Nanobody design against a bacterial antibiotic biosynthesis monooxygenase

The starting design is a nanobody that meets its target, a bacterial antibiotic biosynthesis monooxygenase, mainly through CDR3. That loop lies across a helical stretch and reaches the neighbouring strands, with CDR1 and CDR2 alongside.

Target: MFARVLCGKVKPGMWDDYERYYNEKVVPPTQKMKGFQERRLLRSLDNPDEGISISVWKTREDLENYVRSIERQGIVLEGEKLFAGEYSVRDFEIKISTVHIGLF

Starting design: QVQLVESGGGLVQAGGSLRLSCAVSGRGFSILDVGWFRQAPGKEREFVAGIKGRSGKTYVADSAKGRFTISRDNAKNSVYLQMDSLKPEDTALYYCAANYALTRGDLLRDKFFYYWGQGTQVTVSS

The two are predicted to dock like this:
């Protein structure tokens, strides 16, 4: 499985707008895409304007198809006004993934 | 929706210079990553130079390093490729291409670009 990780800083005071955008514009189109597995939005506890968006894809090709998709164009364009400055995008192969079994 | 139009190609003698322009229409130019690619007859399309939207950071292929410079003008919604010390092997059809939020690795590979211009011909005579 393969992850795309976006790390960036939200404009001061705009975190709630970013969460709303994420839930309304990012989540729905990616849920329907071939090979989509999961998505997480993380807020930094040390710097509350900083966030991480993680999307997980079954195959490398599924991730690459997302990168060149029309859906992604709309996602990135609509979200850009919410960021302060440059954001980074990095791709990873997931080597180990586990889930909580619920025995505790 | 984004449209790209290349201009500035032509015939030039070896050692000469050309400036290619990529005019961008539509929304989001200031965050658009833009790359220049070229294709000579019978060859695969190859990366020449790229520029990141927000940071303006530039990347140039080894074959063009020191000779080609990429730049952007956000006021004119344009990206330029300054080509100096041109050689016959630079003869190709030159395309500008664009997408958003590309990784450094993605920027070097034509398959990650969503928007494409029609191309402008550069011919370098010996």
């Amino acid at each position: 499985m393969f992850a795309r990780v976006l790390c960036g800083k939200v404009k001061p005071g705009m975190w709630d707008d970013y969460e709303r955008y994420y839930n309304e514009k990012v989540v729905p189109p990616t849920q329907k895409m071939k090979g989509f597995q999961e998505r997480r939005l993380l807020r930094s506890l040390d710097n509350p304007d900083e966030g991480i968006s993680i999307s997980v894809w079954k195959t490398r090709e599924d991730l690459e198809n997302y990168v060149r998709s029309i859906e992604r164009q709309g996602i990135v364009l609509e979200g850009e006004k919410l960021f302060a400055g440059e954001y980074s995008v990095r791709d990873f192969e997931i080597k180990i993934s586990t889930v909580h079994i619920g025995l505790f | 929706q984004v449209q790209l139009v290349e201009s500035g190609g032509g015939l030039v003698q070896a050692g000469g210079s050309l400036r290619l322009s990529c005019a961008v229409s539509g929304r989001g130019f200031s965050i658009l990553d833009v790359g220049w690619f070229r294709q000579a007859p019978g060859k695969e399309r190859e990366f020449v130079a790229g520029i990141k939207g927000r940071s303006g950071k530039t990347y140039v292929a080894d074959s063009a390093k020191g000779r080609f410079t990429i730049s952007r003008d956000n006021a004119k919604n344009s990206v330029y490729l300054q080509m100096d010390s041109l050689k016959p092997e630079d003869t190709a059809l030159y395309y500008c291409a664009a997408n958003y939020a590309l990784t450094r690795g993605d920027l070097l590979r034509d398959k990650f670009f969503y928007y494409w211009g029609q191309g402008t011909q550069v011919t370098v005579s010996s």

Numbering is sequential along each chain, with no antibody scheme applied. In CDR3, Tyr100 and Ala101 hydrogen-bond through their backbone to target Arg72, while Asp106 and Lys111 form salt bridges with target Arg4 and Glu64. All structures and outcomes here are computed predictions rather than measurements. Each mutant is built on the current lead, initially the starting design, and compared with it.

1. Predicted binding after Y100M is about the same. Like tyrosine, methionine at this CDR3 position keeps the backbone hydrogen bond to target Arg72 and lies against Gln73 and Val76, and it also reaches Leu77. A flexible hydrophobic chain seems an adequate substitute for the ring on this helical surface. Tyr100 stays.

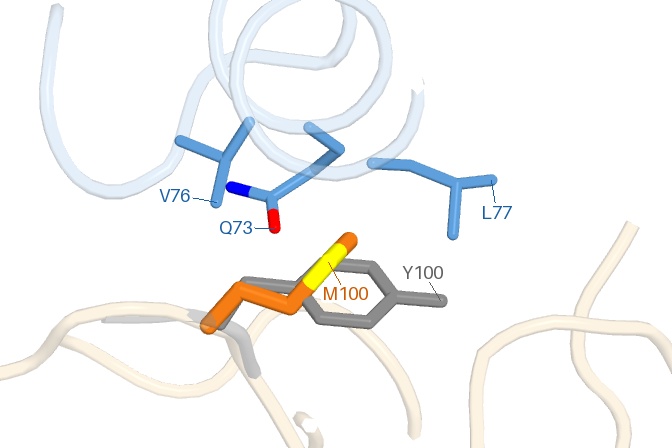
Y100M with target Gln73, Val76 and Leu77; in close-ups the old side chain is gray, the new one orange and target residues blue. Only one of the repeated predictions is pictured each time, with dashes for its possible hydrogen bonds; some don't hold up in repeat predictions, and the text doesn't count them.

2. Introduced into the current lead, Y114P produces a predicted gain in binding. The CDR3 tyrosine rests on target Ile70 and Gln73, whereas proline only grazes Arg68 and Gln73. Reduced contact does not explain a gain, but proline's ring may hold the loop in a suitable shape. This mutant becomes the current lead.

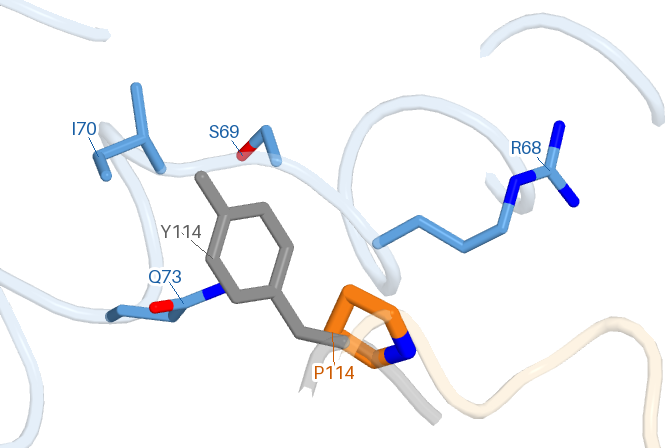
Y114P with target Arg68, Ser69, Ile70 and Gln73.

3. It would seem that L102S leaves predicted affinity lower. Leu102 in CDR3 only brushes target Val67 and Arg72, and serine keeps just the latter contact. Binder Asn99, Ala101 and Phe112 lose contacts with target Val67 or Arg4, although new hydrogen bonds form to Arg72 and Gln73. Leucine may support the surrounding loop, and it is retained.

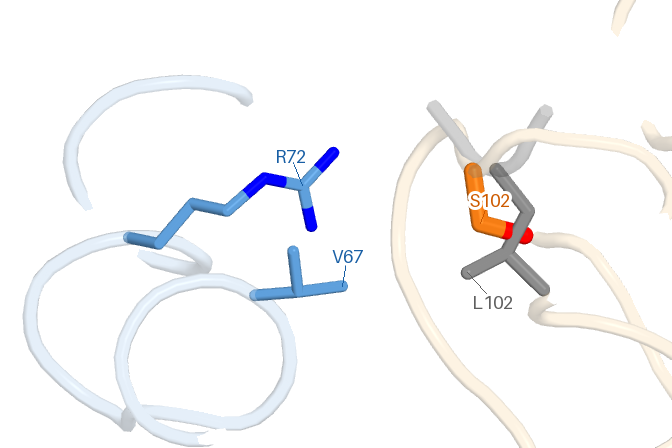
L102S with target Val67 and Arg72.

4. For N99T, modelled affinity is lower than for the current lead. Asn99 in CDR3 hydrogen-bonds to the backbone of target Val67. Threonine bonds to Arg72 and Gln73 instead, and binder Tyr115 loses its bond to Gln73. Asparagine's amide probably has the reach for a backbone anchor that the shorter threonine misses. Asn99 stays.

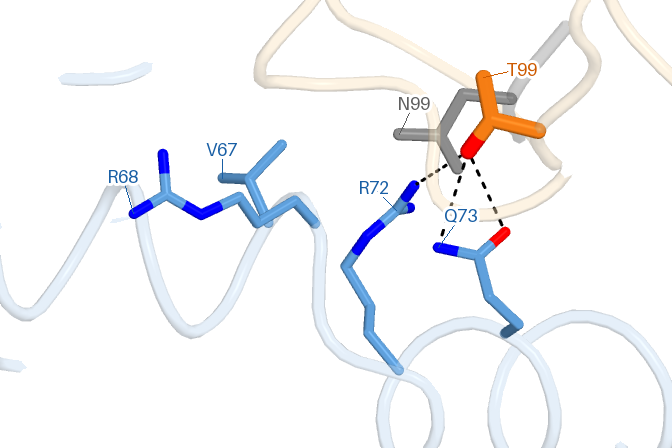
N99T with target Val67, Arg68, Arg72 and Gln73.

5. Binding after P114S is predicted to be weaker. Serine replaces proline's faint contacts with hydrogen bonds to target Gln73 and the Arg68 backbone. These do not compensate, which fits the idea that rigidity matters more here than polar contact. Pro114 is kept.

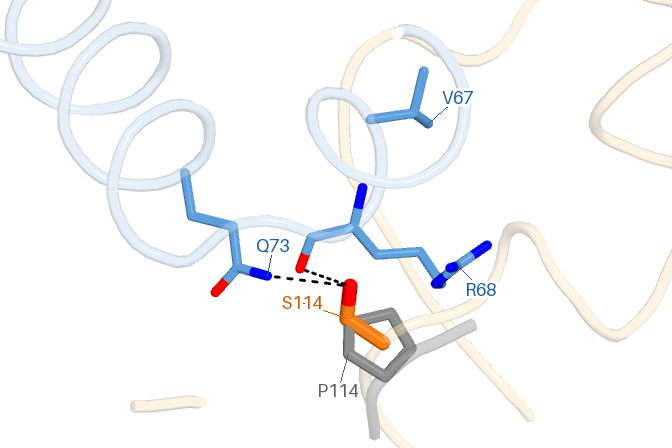
P114S with target Val67, Arg68 and Gln73.

6. In the current lead, T103N produces a computed gain in binding. The CDR3 threonine sits against Val89 and Arg90 on a target strand, while asparagine hydrogen-bonds to the Val89 backbone. An amide plausibly suits the strand's available backbone groups. The gain comes despite binder Ala101 and Asp106 losing their links to target Arg4, and the mutation is carried forward.

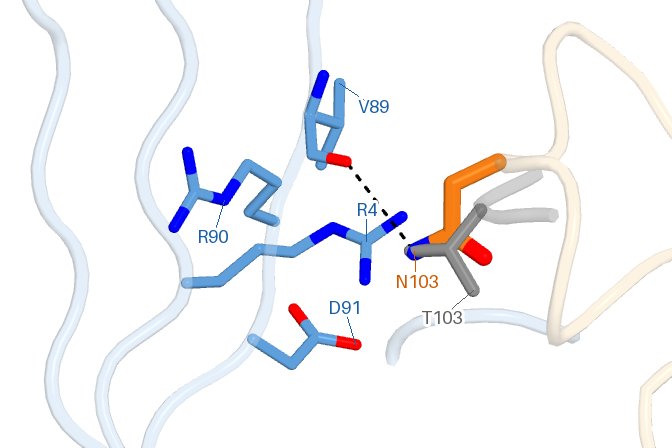
T103N with target Arg4, Val89, Arg90 and Asp91.

7. A101S appears to leave predicted affinity about where it was. Both residues hydrogen-bond to target Arg72 through the CDR3 backbone, so the bond needs no particular side chain. The added hydroxyl finds no new partner, and Ala101 stays.

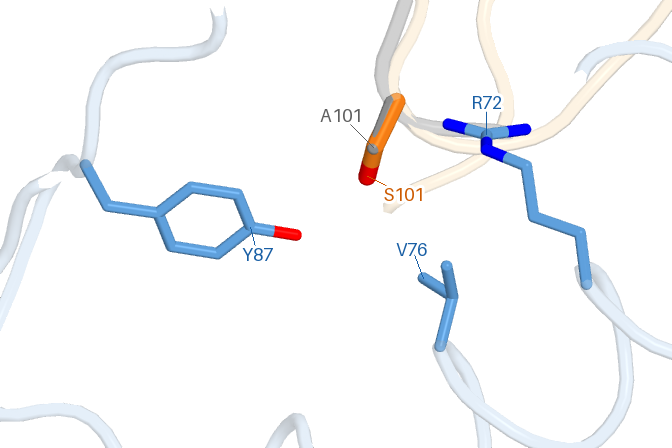
A101S with target Arg72, Val76 and Tyr87.

8. The P114Q mutant has far lower modelled affinity than the current lead. Proline by now nestles against target Arg68, and glutamine keeps that contact while adding a hydrogen bond to its backbone. As with serine, the extra bond may not repay the loss of proline's constraint. The mutation is dropped.

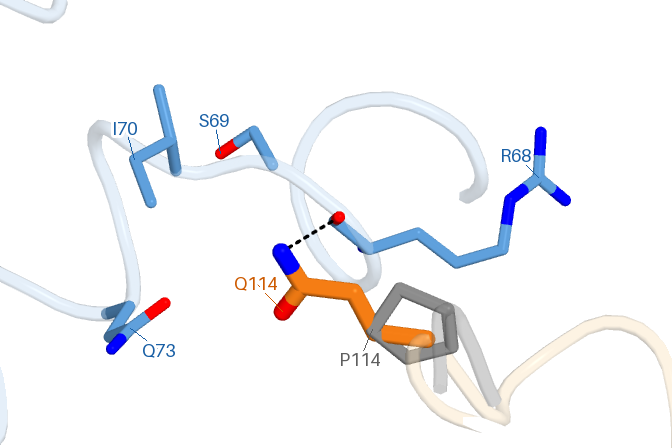
P114Q with target Arg68, Ser69, Ile70 and Gln73.

9. Predicted binding after I31F is weaker. Ile31 in CDR1 lies against target Leu77 and Glu80, and phenylalanine extends the contact to Val76. Elsewhere, binder Asn103 gains a bond to target Asp91, and binder Lys111 loses packing against Glu64. The bulkier ring may shift how the nanobody sits on the helix. Ile31 is retained.

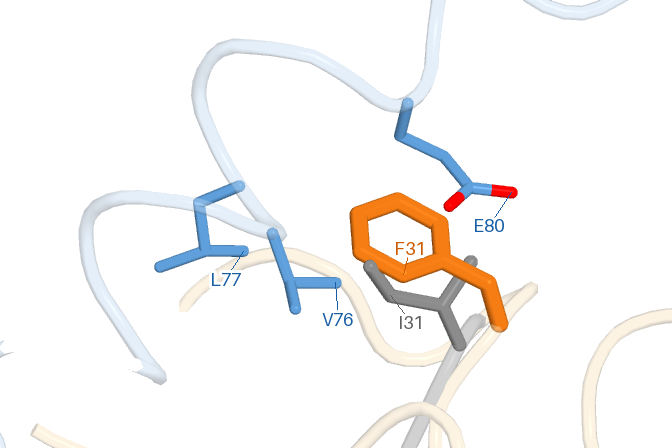
I31F with target Val76, Leu77 and Glu80.

10. Added to the current lead, N99R produces a large predicted loss in binding. The mutant cannot be placed reliably on the target, so there are no new contacts to interpret. A long, positive side chain may fit poorly near target Arg68 and Arg72, in the place where asparagine bonds to the Val67 backbone. Asn99 stays.

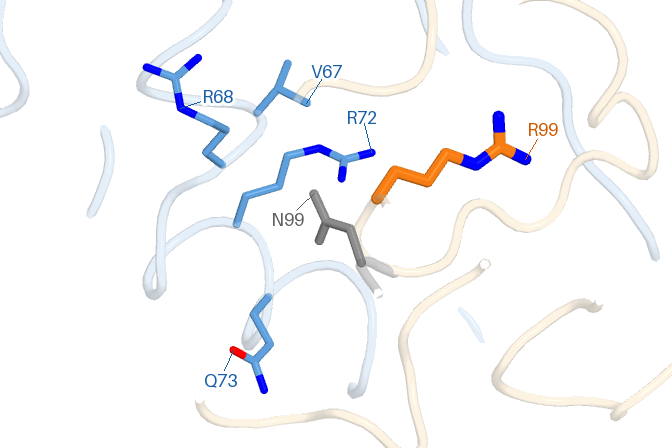
N99R with target Val67, Arg68, Arg72 and Gln73.

11. It would seem that P114Y, which restores the starting residue, leaves predicted affinity far lower. Tyrosine again covers target Ile70 and Gln73, in place of proline's contact with Arg68. CDR3 gains salt bridges to target Arg4 and Glu64, but Arg54 in CDR2 loses one to Glu80. Broader contact is apparently no substitute for proline, which is kept.

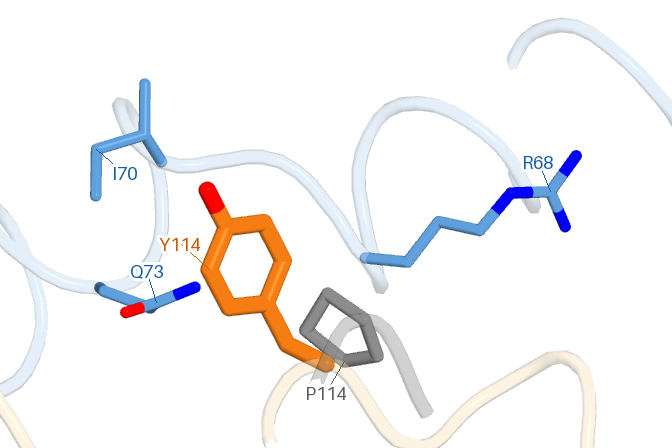
P114Y with target Arg68, Ile70 and Gln73.

12. With P114E, computed affinity is far below that of the current lead. Glutamate might be expected to pair with target Arg68, but it only skims that residue and Gln73. Binder Lys111 also loses its backbone bond to Arg68 and its packing against Glu64, consistent with a less well held loop. The lead is unchanged.

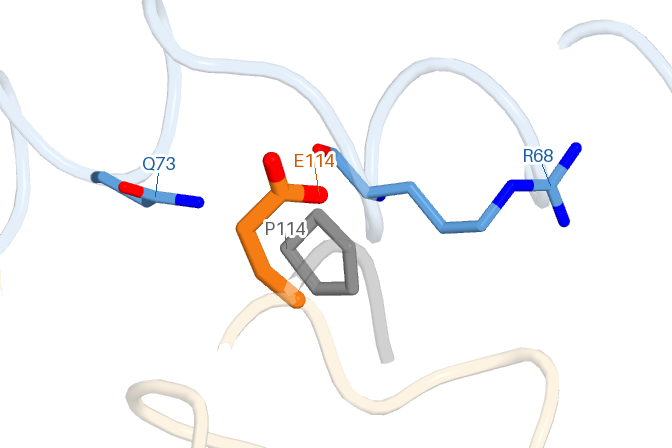
P114E with target Arg68 and Gln73.

13. Binding after L102F is predicted to be much weaker. Phenylalanine makes the same glancing contacts with target Val67 and Arg72 as leucine, plus one with Arg4, while binder Arg54 loses packing against target Glu86. These small changes do not explain so large a drop. Since serine also loses, the loop may need a side chain of leucine's size and shape, and Leu102 stays.

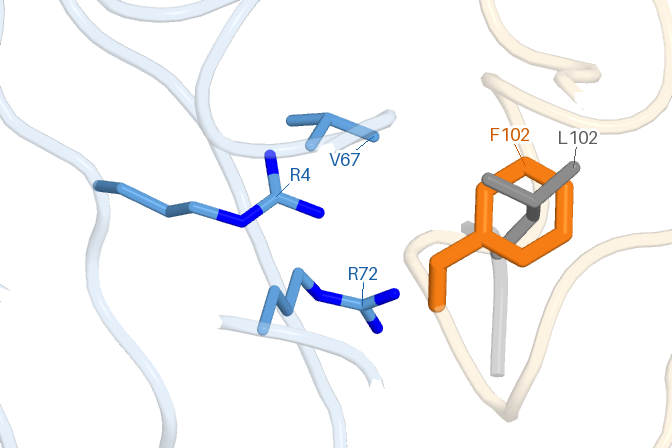
L102F with target Arg4, Val67 and Arg72.

14. Introduced into the current lead, Y100I produces a modelled loss in binding. Isoleucine keeps tyrosine's contacts with target Arg72, Gln73, Val76 and Leu77 and adds Glu80. Other contacts reshuffle, including loss of the backbone bond from binder Lys111 to target Arg68. Because methionine is tolerated, the cause may be isoleucine's branching next to the backbone rather than the missing ring. Tyr100 is retained.

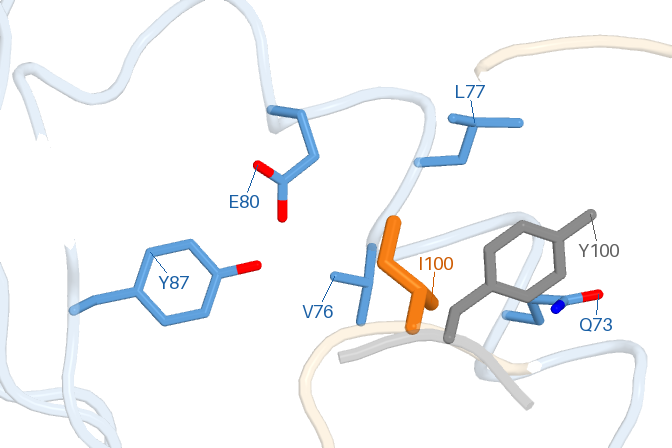
Y100I with target Gln73, Val76, Leu77, Glu80 and Tyr87.

15. F112L appears to leave predicted affinity higher. At this CDR3 position, leucine sits against target Glu64 and Val67 just as phenylalanine does. Elsewhere, binder Asp106 regains its salt bridge to target Arg4, Asn103 bonds to target Asp91 and Ala101 meets target Val76, though Lys111 loses packing against Glu64. The smaller side chain may let the loop settle more comfortably. This mutant becomes the current lead.

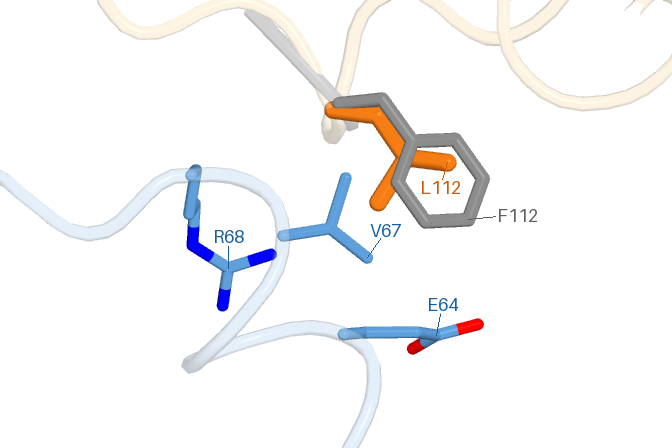
F112L with target Glu64, Val67 and Arg68.

16. For A101F, modelled affinity is similar to that of the current lead. Alanine touches target Val76 and Tyr87, while phenylalanine spreads over Leu6, Tyr87, Ser88 and Val89 and keeps the backbone bond to Arg72. There seems to be room for a ring, but filling it brings no net benefit. Ala101 stays.

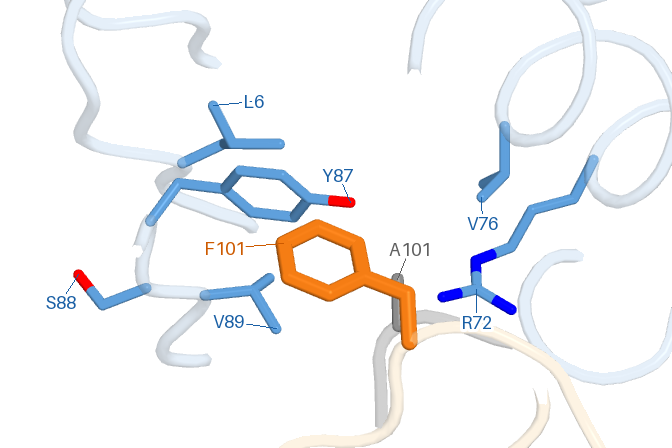
A101F with target Leu6, Arg72, Val76, Tyr87, Ser88 and Val89.

The best design carries Y114P, T103N and F112L. It is predicted to bind far better than the starting design, with a confidently modelled interface.

Final design: QVQLVESGGGLVQAGGSLRLSCAVSGRGFSILDVGWFRQAPGKEREFVAGIKGRSGKTYVADSAKGRFTISRDNAKNSVYLQMDSLKPEDTALYYCAANYALNRGDLLRDKLFPYWGQGTQVTVSS

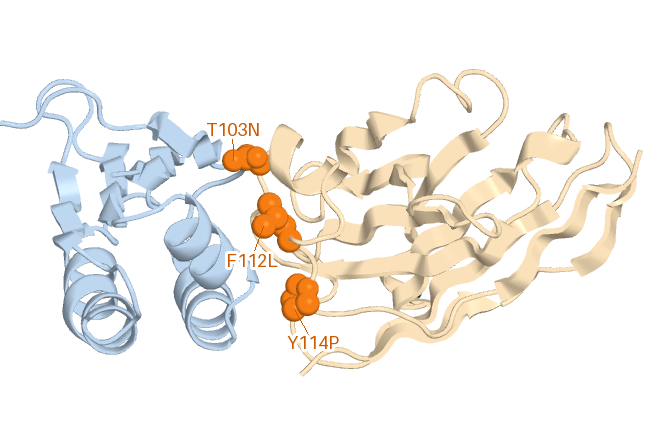
The final complex, with the target pale blue, the binder pale orange and side chains that differ from the start as orange spheres.

The predictions favor a CDR3 that follows the target's helical surface from Glu64 to Leu77 and reaches the strands at Arg4, Val89 and Asp91. On the binder, they favor proline at 114 beside target Arg68, leucine at 112 over Val67, and leucine at 102 despite its scant contact. Short amides suit 99, which bonds to the target's Val67 backbone, and 103, which sits by Val89 and Asp91. Positions 100 and 101 hold target Arg72 through their backbone: 100 takes tyrosine or methionine, and 101 takes alanine, serine or phenylalanine. Binder Arg54, Asp106, Arg109 and Lys111 supply salt bridges to target Glu80, Arg4 and Glu64, although none is tested by mutation.

The predictions disfavor replacing Pro114, aromatic bulk at 31, serine or phenylalanine at 102, isoleucine at 100, and threonine or arginine at 99. Extra contacts alone are a poor guide here, and the fit of the whole loop appears to matter more.